Mutating a minibinder against an EthD family reductase

The target is an EthD family reductase from a Dehalococcoidia bacterium.

Target sequence: MVDVPNRGGHRRGATMVKLISLVYRKRGVSDADFYGYWRDTHGPLVARTIPFAKRYVQNHPLQWTGFTYDADGIVEMWFDTEDHVRAYLEWRNTAGARDLKEDEDRFQDFRKTRRFVVREHQFETTGRPWNAGAGLPHGAG

Starting binder: MEELLREKARRFSEVEDAEEARRVAREIVEELLDSVEFDDLVDAIYDAVRRAGIEEITYQDIYDIAFEVAFNR

Backbone model:
């Protein structure tokens, strides 16, 4: 009766498998051309072409003065199981993936790209409100 | 370890087309993935493919082969 939430729920509620790719701009391609092509041309091709993935997301970094990110972007793909990731990876080594991989090569520097296959572990935040009027301490260490 | 990589890489000299080169690359990955760090293995295989003059195989192709093999272990 007291066996309630969280008994094994962590495994059931949170476990999809995600493929993460670090993406780098090809040398000689401007930022505008890279992000525009990725979003407007490549993204739709990926979405209509890749098998097995339940979700595909591109993360385009916000630009900050004086800061340089390690990667130029991050791709995330969600799969129901590890076997679906295996099937996707096998598909990439077939002729069926040729058009997609040629398109990747038009704008990405794949020599730098690295991939991670991960499980997500989600935690609910408390939702602590931010006090919009709070000031930062002046110059104190 | 370098000698083993060099020995296996000689197989690319006898390859007739890209399809055969991909098979050889996969075999080398299967044989050496437990002995050589992943990134070093990919780099070495790609260098061997280039030295053999096999222009249609990209770095991406070698990486994809190695990543699939590693994940399926």
């Amino acid at each position: 009766m007291v066996d309630v939430p969280n008994r094994g729920g962590h495994r059931r509620g949170a476990t999809m498998v995600k493929l993460i790719s670090l993406v780098y701009r090809k040398r000689g391609v401007s930022d505008a051309d890279f992000y525009g092509y990725w979003r407007d041309t490549h993204g739709p091709l990926v979405a209509r072409t890749i098998p097995f993935a339940k979700r595909y997301v591109q993360n385009h970094p916000l630009q900050w003065t004086g800061f340089t990110y390690d990667a130029d972007g991050i791709v995330e793909m969600w799969f129901d199981t590890e076997d679906h990731v295996r099937a996707y990876l096998e598909w990439r080594n077939t002729a069926g993936a040729r058009d997609l991989k040629e398109d990747e090569d038009r704008f990405q520097d794949f020599r730098k790209t690295r991939r991670f296959v991960v499980r997500e572990h989600q935690f609910e935040t408390t939702g602590r409100p931010w006090n919009a009027g709070a000031g930062l301490p002046h110059g104190a260490g | 370890m370098e000698e083993l990589l060099r020995e296996k890489a000689r197989r690319f000299s006898e390859v007739e087309d890209a399809e055969e080169a991909r098979r050889v690359a996969r075999e080398i990955v299967e044989e050496l993935l437990d002995s050589v760090e992943f990134d070093d293995l990919v780099d070495a295989i790609y260098d061997a493919v280039r030295r053999a003059g096999i222009e249609e195989i990209t770095y991406q192709d070698i990486y994809d082969i190695a990543f699939e093999v590693a994940f399926n272990r």

Every structure and outcome here comes from comparing computed models, and none is measured.

The first trial is Q60N, in the binder's fourth helix, and the variant is expected to surpass the starting design in binding. Gln60 hydrogen-bonds to the target's Arg92 and rests against Lys101 and Phe110. Asn60 keeps these partners and adds hydrogen bonds to Glu104 and Asp105. An amide both donates and accepts, and the shorter one seems better placed among these mixed charges. The variant becomes the template, the design on which further mutations are made.

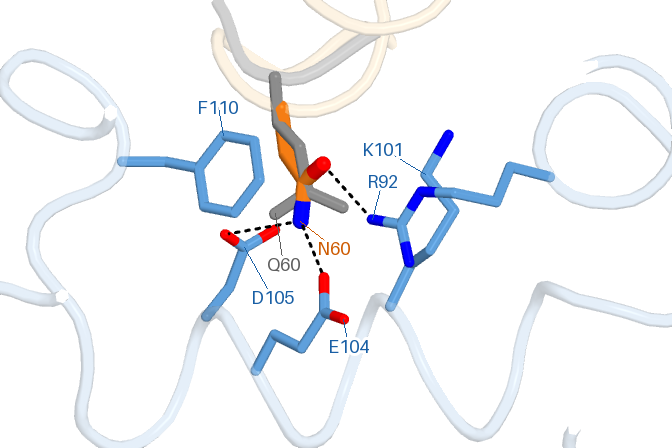
Q60N, with the old side chain in gray, the new one in orange, and the target's Arg92, Lys101, Glu104, Asp105 and Phe110 in blue. Here and below, any dashes link polar atoms that lie close in one sampled model; the text follows the consensus of the predictions, so the two can differ.

For D64I, I65N and N72Y together, the prediction in brief is much worse. In the template, Asp64 forms salt bridges with the target's Arg92, Lys101 and Arg115, while Ile65 and Asn72 only graze the surface. The variant cannot be placed reliably, so there are no new contacts to read and no way to apportion blame.

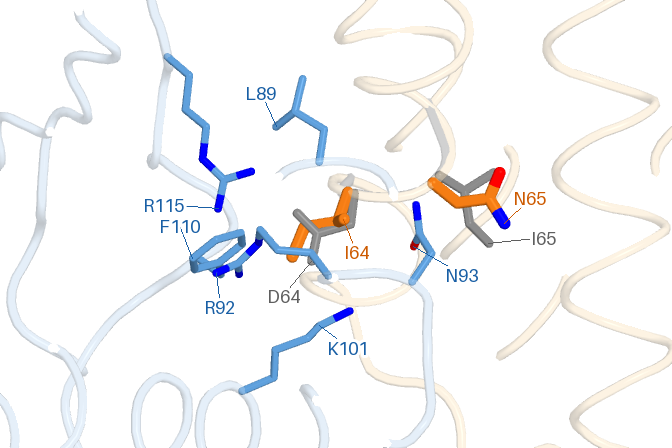
D64I and I65N, overlaid on the template's pose, near the target's Arg92, Asn93, Lys101 and Arg115.

As for E68D, the binder is predicted to hold the target more loosely. Glu68 lies against the target's Glu90, an awkward pairing of like charges, but hydrogen-bonds to Asn93. Asp68 loses both the packing and the bond while staying near Glu90. Shortening the side chain apparently keeps the repulsion and removes what compensated for it.

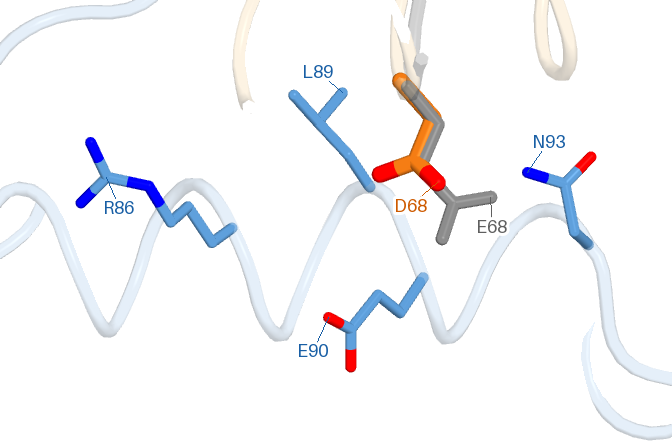
E68D with the target's Leu89, Glu90 and Asn93.

The predicted affinity of the D39Q, Y59M and E68L variant comes out ahead of the template's. In the third helix, Gln39 replaces a salt bridge to the target's Arg114 with a hydrogen bond and packing. Met59 touches Phe110 and Arg111, as the tyrosine did. Leu68 gives up the bond to Asn93, but sheds the charge beside Glu90 and nestles against Leu89. That is an attractive explanation, though no mutation is isolated here. All three pass into the new template.

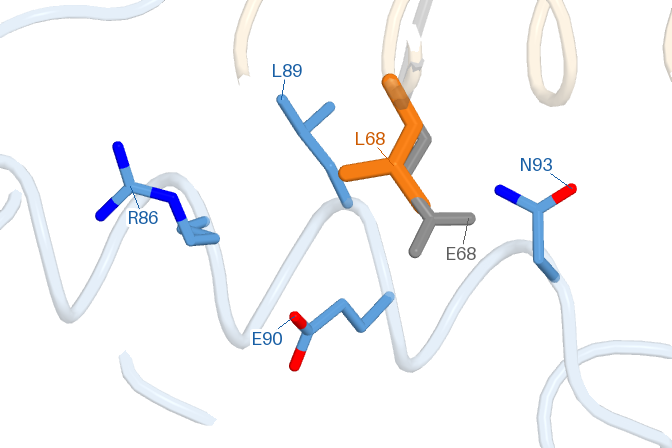
E68L with the target's Leu89, Glu90 and Asn93.

With F67H, the computed binding is weaker. Phe67 lies across the target's Leu89, Val117 and Arg115. His67 stays against Arg115 and hydrogen-bonds to it, but loses the leucine and valine. A new polar bond is probably poor payment for leaving that hydrophobic patch uncovered.

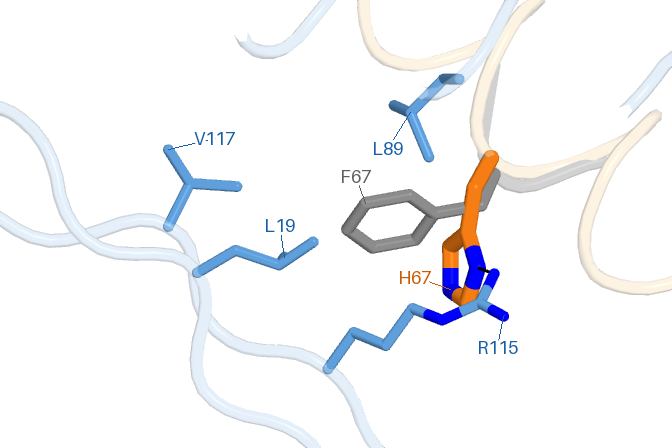
F67H with the target's Leu89, Arg115 and Val117.

Given E14G, the variant is expected to roughly equal the template in binding. Position 14 is in the binder's first helix, and neither residue makes lasting contact with the target. Glycine can destabilize a helix, but no cost is evident here. The template keeps Glu14.

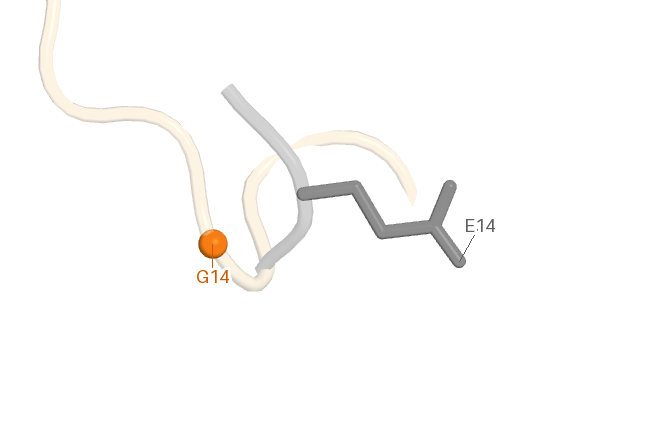
E14G, with no target residue near enough to draw.

In a word, the prediction for R22K is neutral. Arg22, in the second helix, sits near the like charge of the target's Lys101, whereas Lys22 has no persistent partner. The backbone hydrogen bond from binder Ile65 to Asn93 also disappears. Either these changes are minor or they cancel, and Arg22 stays.

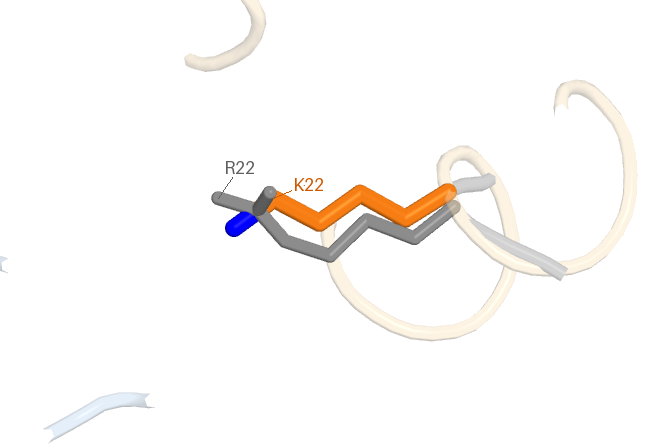
R22K, with no target residue within drawing range.

With N60W, the binder is predicted to grip the target far more loosely. The template's Asn60 hydrogen-bonds to the target's Arg92 and Glu104 and touches Phe110, while the tryptophan variant finds no dependable binding arrangement. A bulky indole presumably cannot fit this polar site or reproduce the amide's bonds.

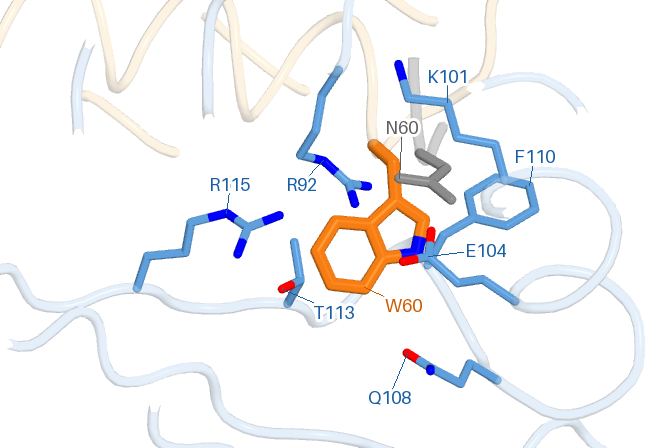
N60W with the target's Arg92, Lys101, Glu104 and Phe110.

The modelled affinity of the D43A, Y63N and F71Y variant comes out about even. Position 43 only brushes the target's Arg111 either way. Tyr63 lies against Thr113 and Arg115 and bonds to the latter's backbone; Asn63 instead hydrogen-bonds to Arg115 and the backbones of Phe110 and Thr113. Tyr71 retains the phenylalanine's contacts with Val85, Arg86 and Val117, loses Leu89 and gains a hydrogen bond to Glu82. These exchanges may balance, and none is kept.

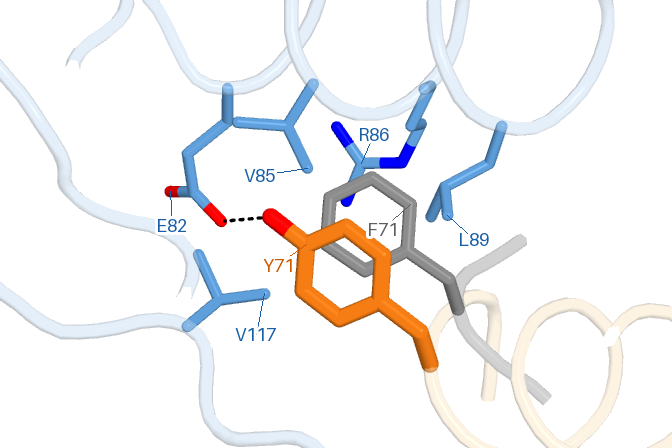
F71Y with the target's Glu82, Val85, Arg86, Leu89 and Val117.

For A9V, E55K and Y63F, the computed binding is essentially unaltered. Positions 9 and 55, in the first helix and a loop, do not engage the target. Phe63 still lies against Thr113 and Arg115 but lacks the hydrogen bond to the Arg115 backbone, which suggests that bond is dispensable while the ring remains. The template stands.

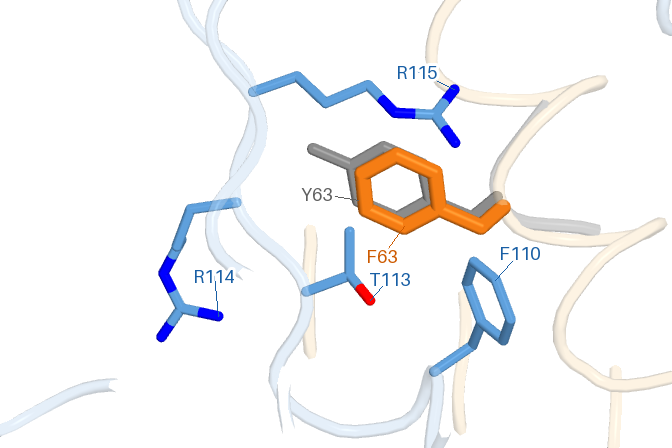
Y63F with the target's Thr113 and Arg115.

Given D64W, the variant is expected to bind about as well as the template. Asp64's salt bridges to the target's Arg92, Lys101 and Arg115 vanish, but Trp64 spreads over Leu89, Arg92, Phe110 and Arg115 and keeps the backbone bond to Asn93. Elsewhere, binder Asp43 gains a salt bridge to Arg111. Broad aromatic packing can apparently stand in for charge pairing, so losing the charge alone is unlikely to explain the earlier variant containing D64I. Asp64 is retained.

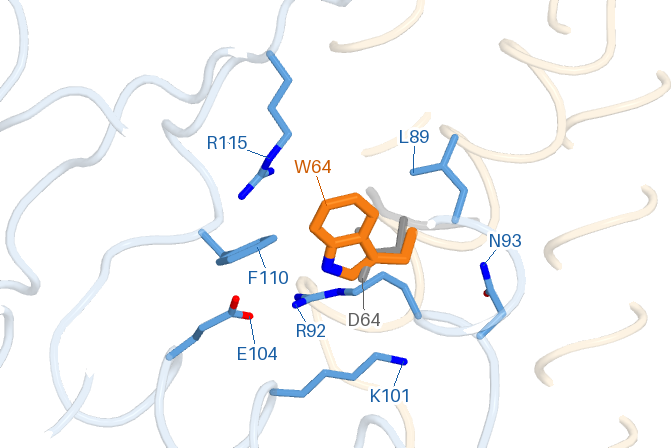
D64W with the target's Leu89, Arg92, Phe110 and Arg115.

Summed up, N60T is predicted to be much worse. Thr60 touches the target's Lys101 and hydrogen-bonds to Asp105, but loses asparagine's bonds to Arg92 and Glu104 and its contact with Phe110. Being small and polar seems insufficient: both asparagine and glutamine reach Arg92 and Phe110, and the short, branched threonine does not.

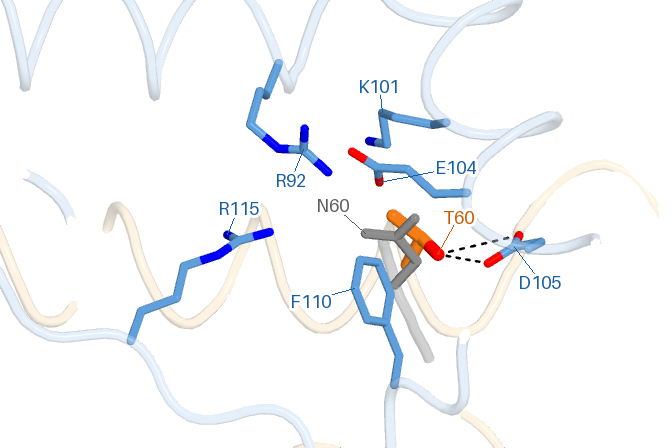
N60T with the target's Arg92, Lys101, Glu104, Asp105 and Phe110.

As for N60L, Y63W and N72R, the modelled binding is far looser. No trustworthy complex emerges, but the chemistry offers suspects. Leucine cannot make Asn60's hydrogen bonds, tryptophan adds bulk beside the target's Thr113 and Arg115, and arginine puts a positive charge where Asn72 bonds to Arg86. The other results at position 60 make Leu60 a plausible cause, without proving it.

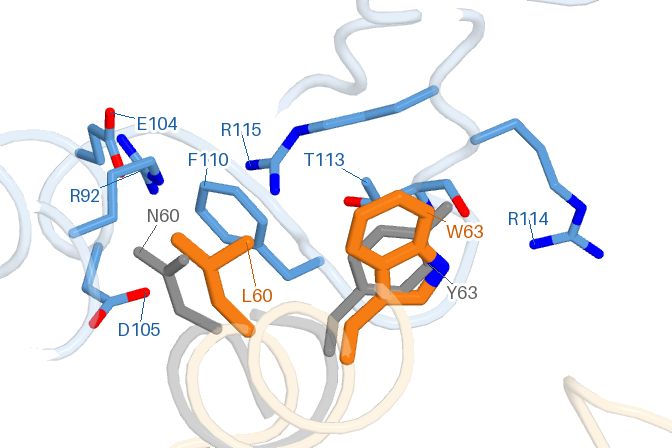
N60L and Y63W, overlaid on the template's pose, near the target's Arg92, Glu104, Phe110, Thr113 and Arg115.

The predicted affinity of the Y46T, Y63G and L68Y variant falls far behind. Thr46, in the third helix, loses the tyrosine's contact with the target's Arg111. Gly63 has a backbone bond to Arg115 but no side chain to cover it or Thr113. Tyr68 meets Leu89 and Glu90 just as leucine does, while binder Gln39 lets go of Arg114. Stripping rings from positions 46 and 63 is the likelier cost, perhaps compounded by glycine loosening the helix.

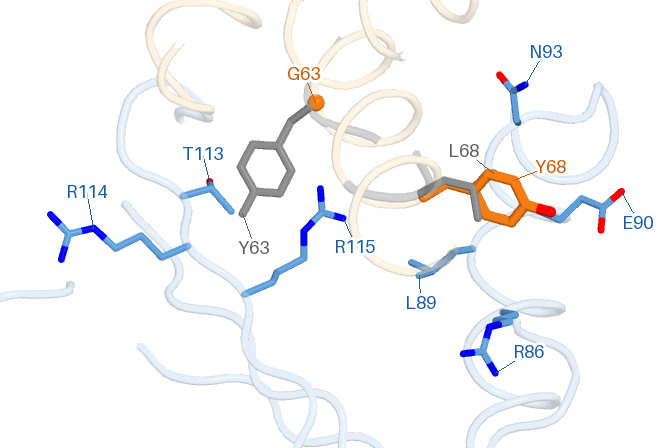
L68Y and Y63G with the target's Leu89, Glu90, Thr113 and Arg115.

For M59N, N60E and Y63Q, the computed binding is much weaker. Asn59 keeps the target's Arg111 but loses Phe110. Glu60 gains a salt bridge to Arg92, yet brings a negative charge close to Glu104, formerly a hydrogen-bond partner. Gln63 bonds to Phe110 and Arg115 without the ring's packing. Since an amide at 63 was tolerated in another combination, positions 59 and 60 look more suspect.

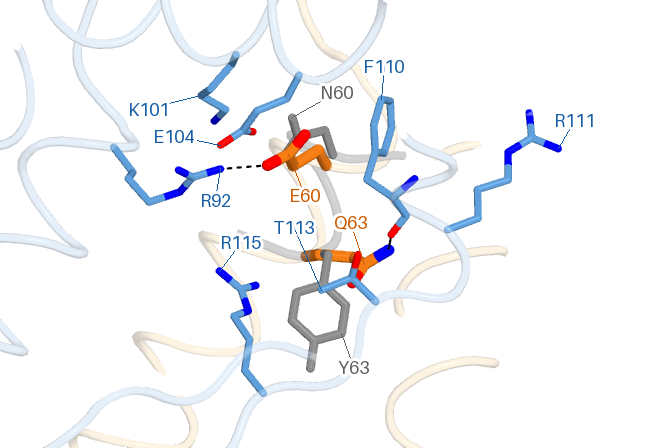
N60E and Y63Q with the target's Arg92, Glu104, Phe110 and Arg115.

Given Y46W, I65T and F67Y, the variant is expected to fall short of the template in binding. Trp46 only skims the target's Arg111, against which Tyr46 sits firmly. Thr65 adds a hydrogen bond to Asn93, and Tyr67 keeps the phenylalanine's contacts while bonding to the Arg115 backbone. The contacts explain this poorly, although weaker packing at 46 or burial of the new hydroxyls could contribute.

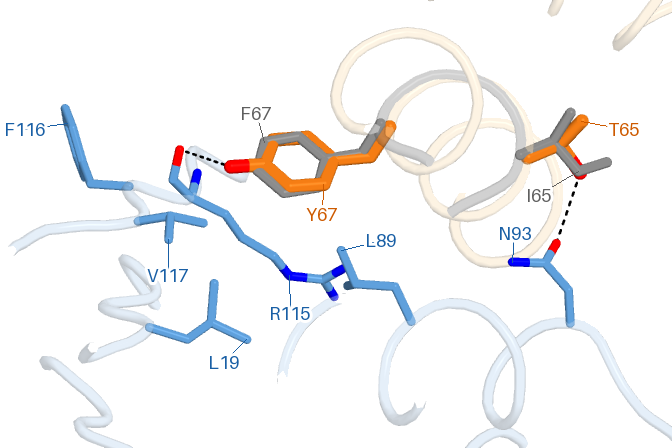
F67Y and I65T with the target's Leu89, Asn93, Arg115 and Val117.

For Y46Q, M59F and N72W, the short prediction is far worse. Gln46 makes only glancing contact with the target's Phe110 and Arg111, and Phe59 keeps Arg111 but loses Phe110. Trp72 trades the hydrogen bond to Arg86 for packing against it and Glu82. The backbone bonds from binder residues 64 and 65 to Asn93 also go, hinting that the helix sits differently, though no single mutation can be blamed.

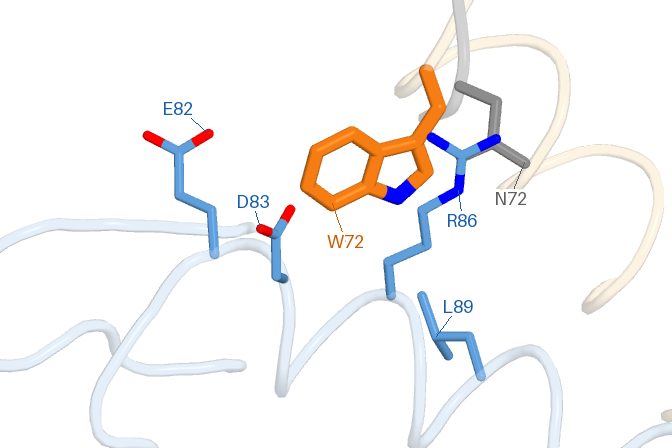
N72W with the target's Glu82 and Arg86.

With D43P, M59N and Y63H, the binder is predicted to hold on far more weakly. Pro43 is as marginal to the target's Arg111 as the aspartate was, but proline may distort the third helix. Asn59 largely withdraws from Phe110 and Arg111. His63 preserves the packing against Thr113 and Arg115 and bonds to the Thr113 backbone, so the other two mutations seem likelier causes.

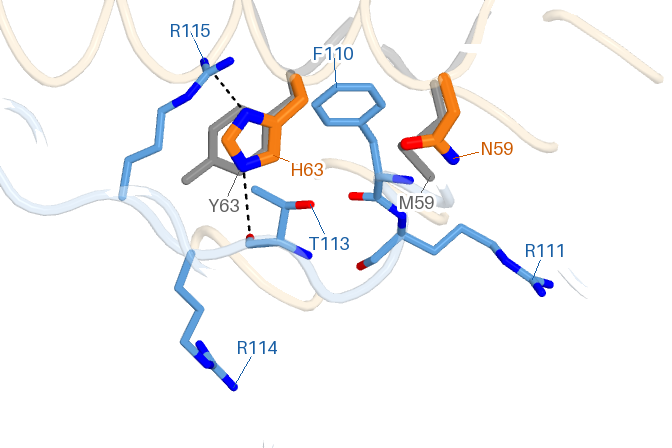
Y63H and M59N with the target's Phe110, Arg111, Thr113 and Arg115.

The best design overall carries D39Q, Y59M, Q60N and E68L. It is predicted to bind far better than the starting design, and its interface is modelled with confidence.

Final binder: MEELLREKARRFSEVEDAEEARRVAREIVEELLDSVEFQDLVDAIYDAVRRAGIEEITMNDIYDIAFLVAFNR

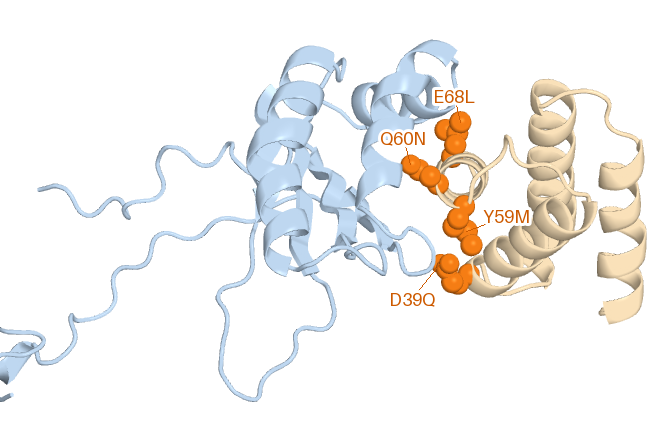
The final complex, with the target in pale blue, the binder in pale orange and the side chains that differ from the start as orange spheres.

The predictions favor a binder whose fourth helix carries the interface, with support from the third. Position 60 is the most demanding of those tried: it wants a neutral amide, preferably asparagine, between the target's Arg92 and Glu104. Position 67 favors phenylalanine over Leu89, Arg115 and Val117, and an aromatic ring at 71 continues that cover over Val85 and Arg86. Position 64 accepts either aspartate for charge pairing or tryptophan for packing, while Asp61, never varied, pairs with Lys101. At 63, tyrosine, phenylalanine and asparagine all appear in designs of similar predicted affinity.

On evidence from combined mutations only, the models also favor leucine at 68 beside the target's Leu89 and Glu90, methionine at 59 against Phe110 and Arg111, tyrosine at 46 against Arg111, glutamine at 39 by Arg114 and asparagine at 72 by Arg86. They argue against tryptophan or threonine at 60, histidine at 67 and aspartate at 68. More tentatively, they discourage acids facing Glu90 or Glu104, glycine or proline in the contacting helices, and trading hydrophobic cover for an extra hydrogen bond.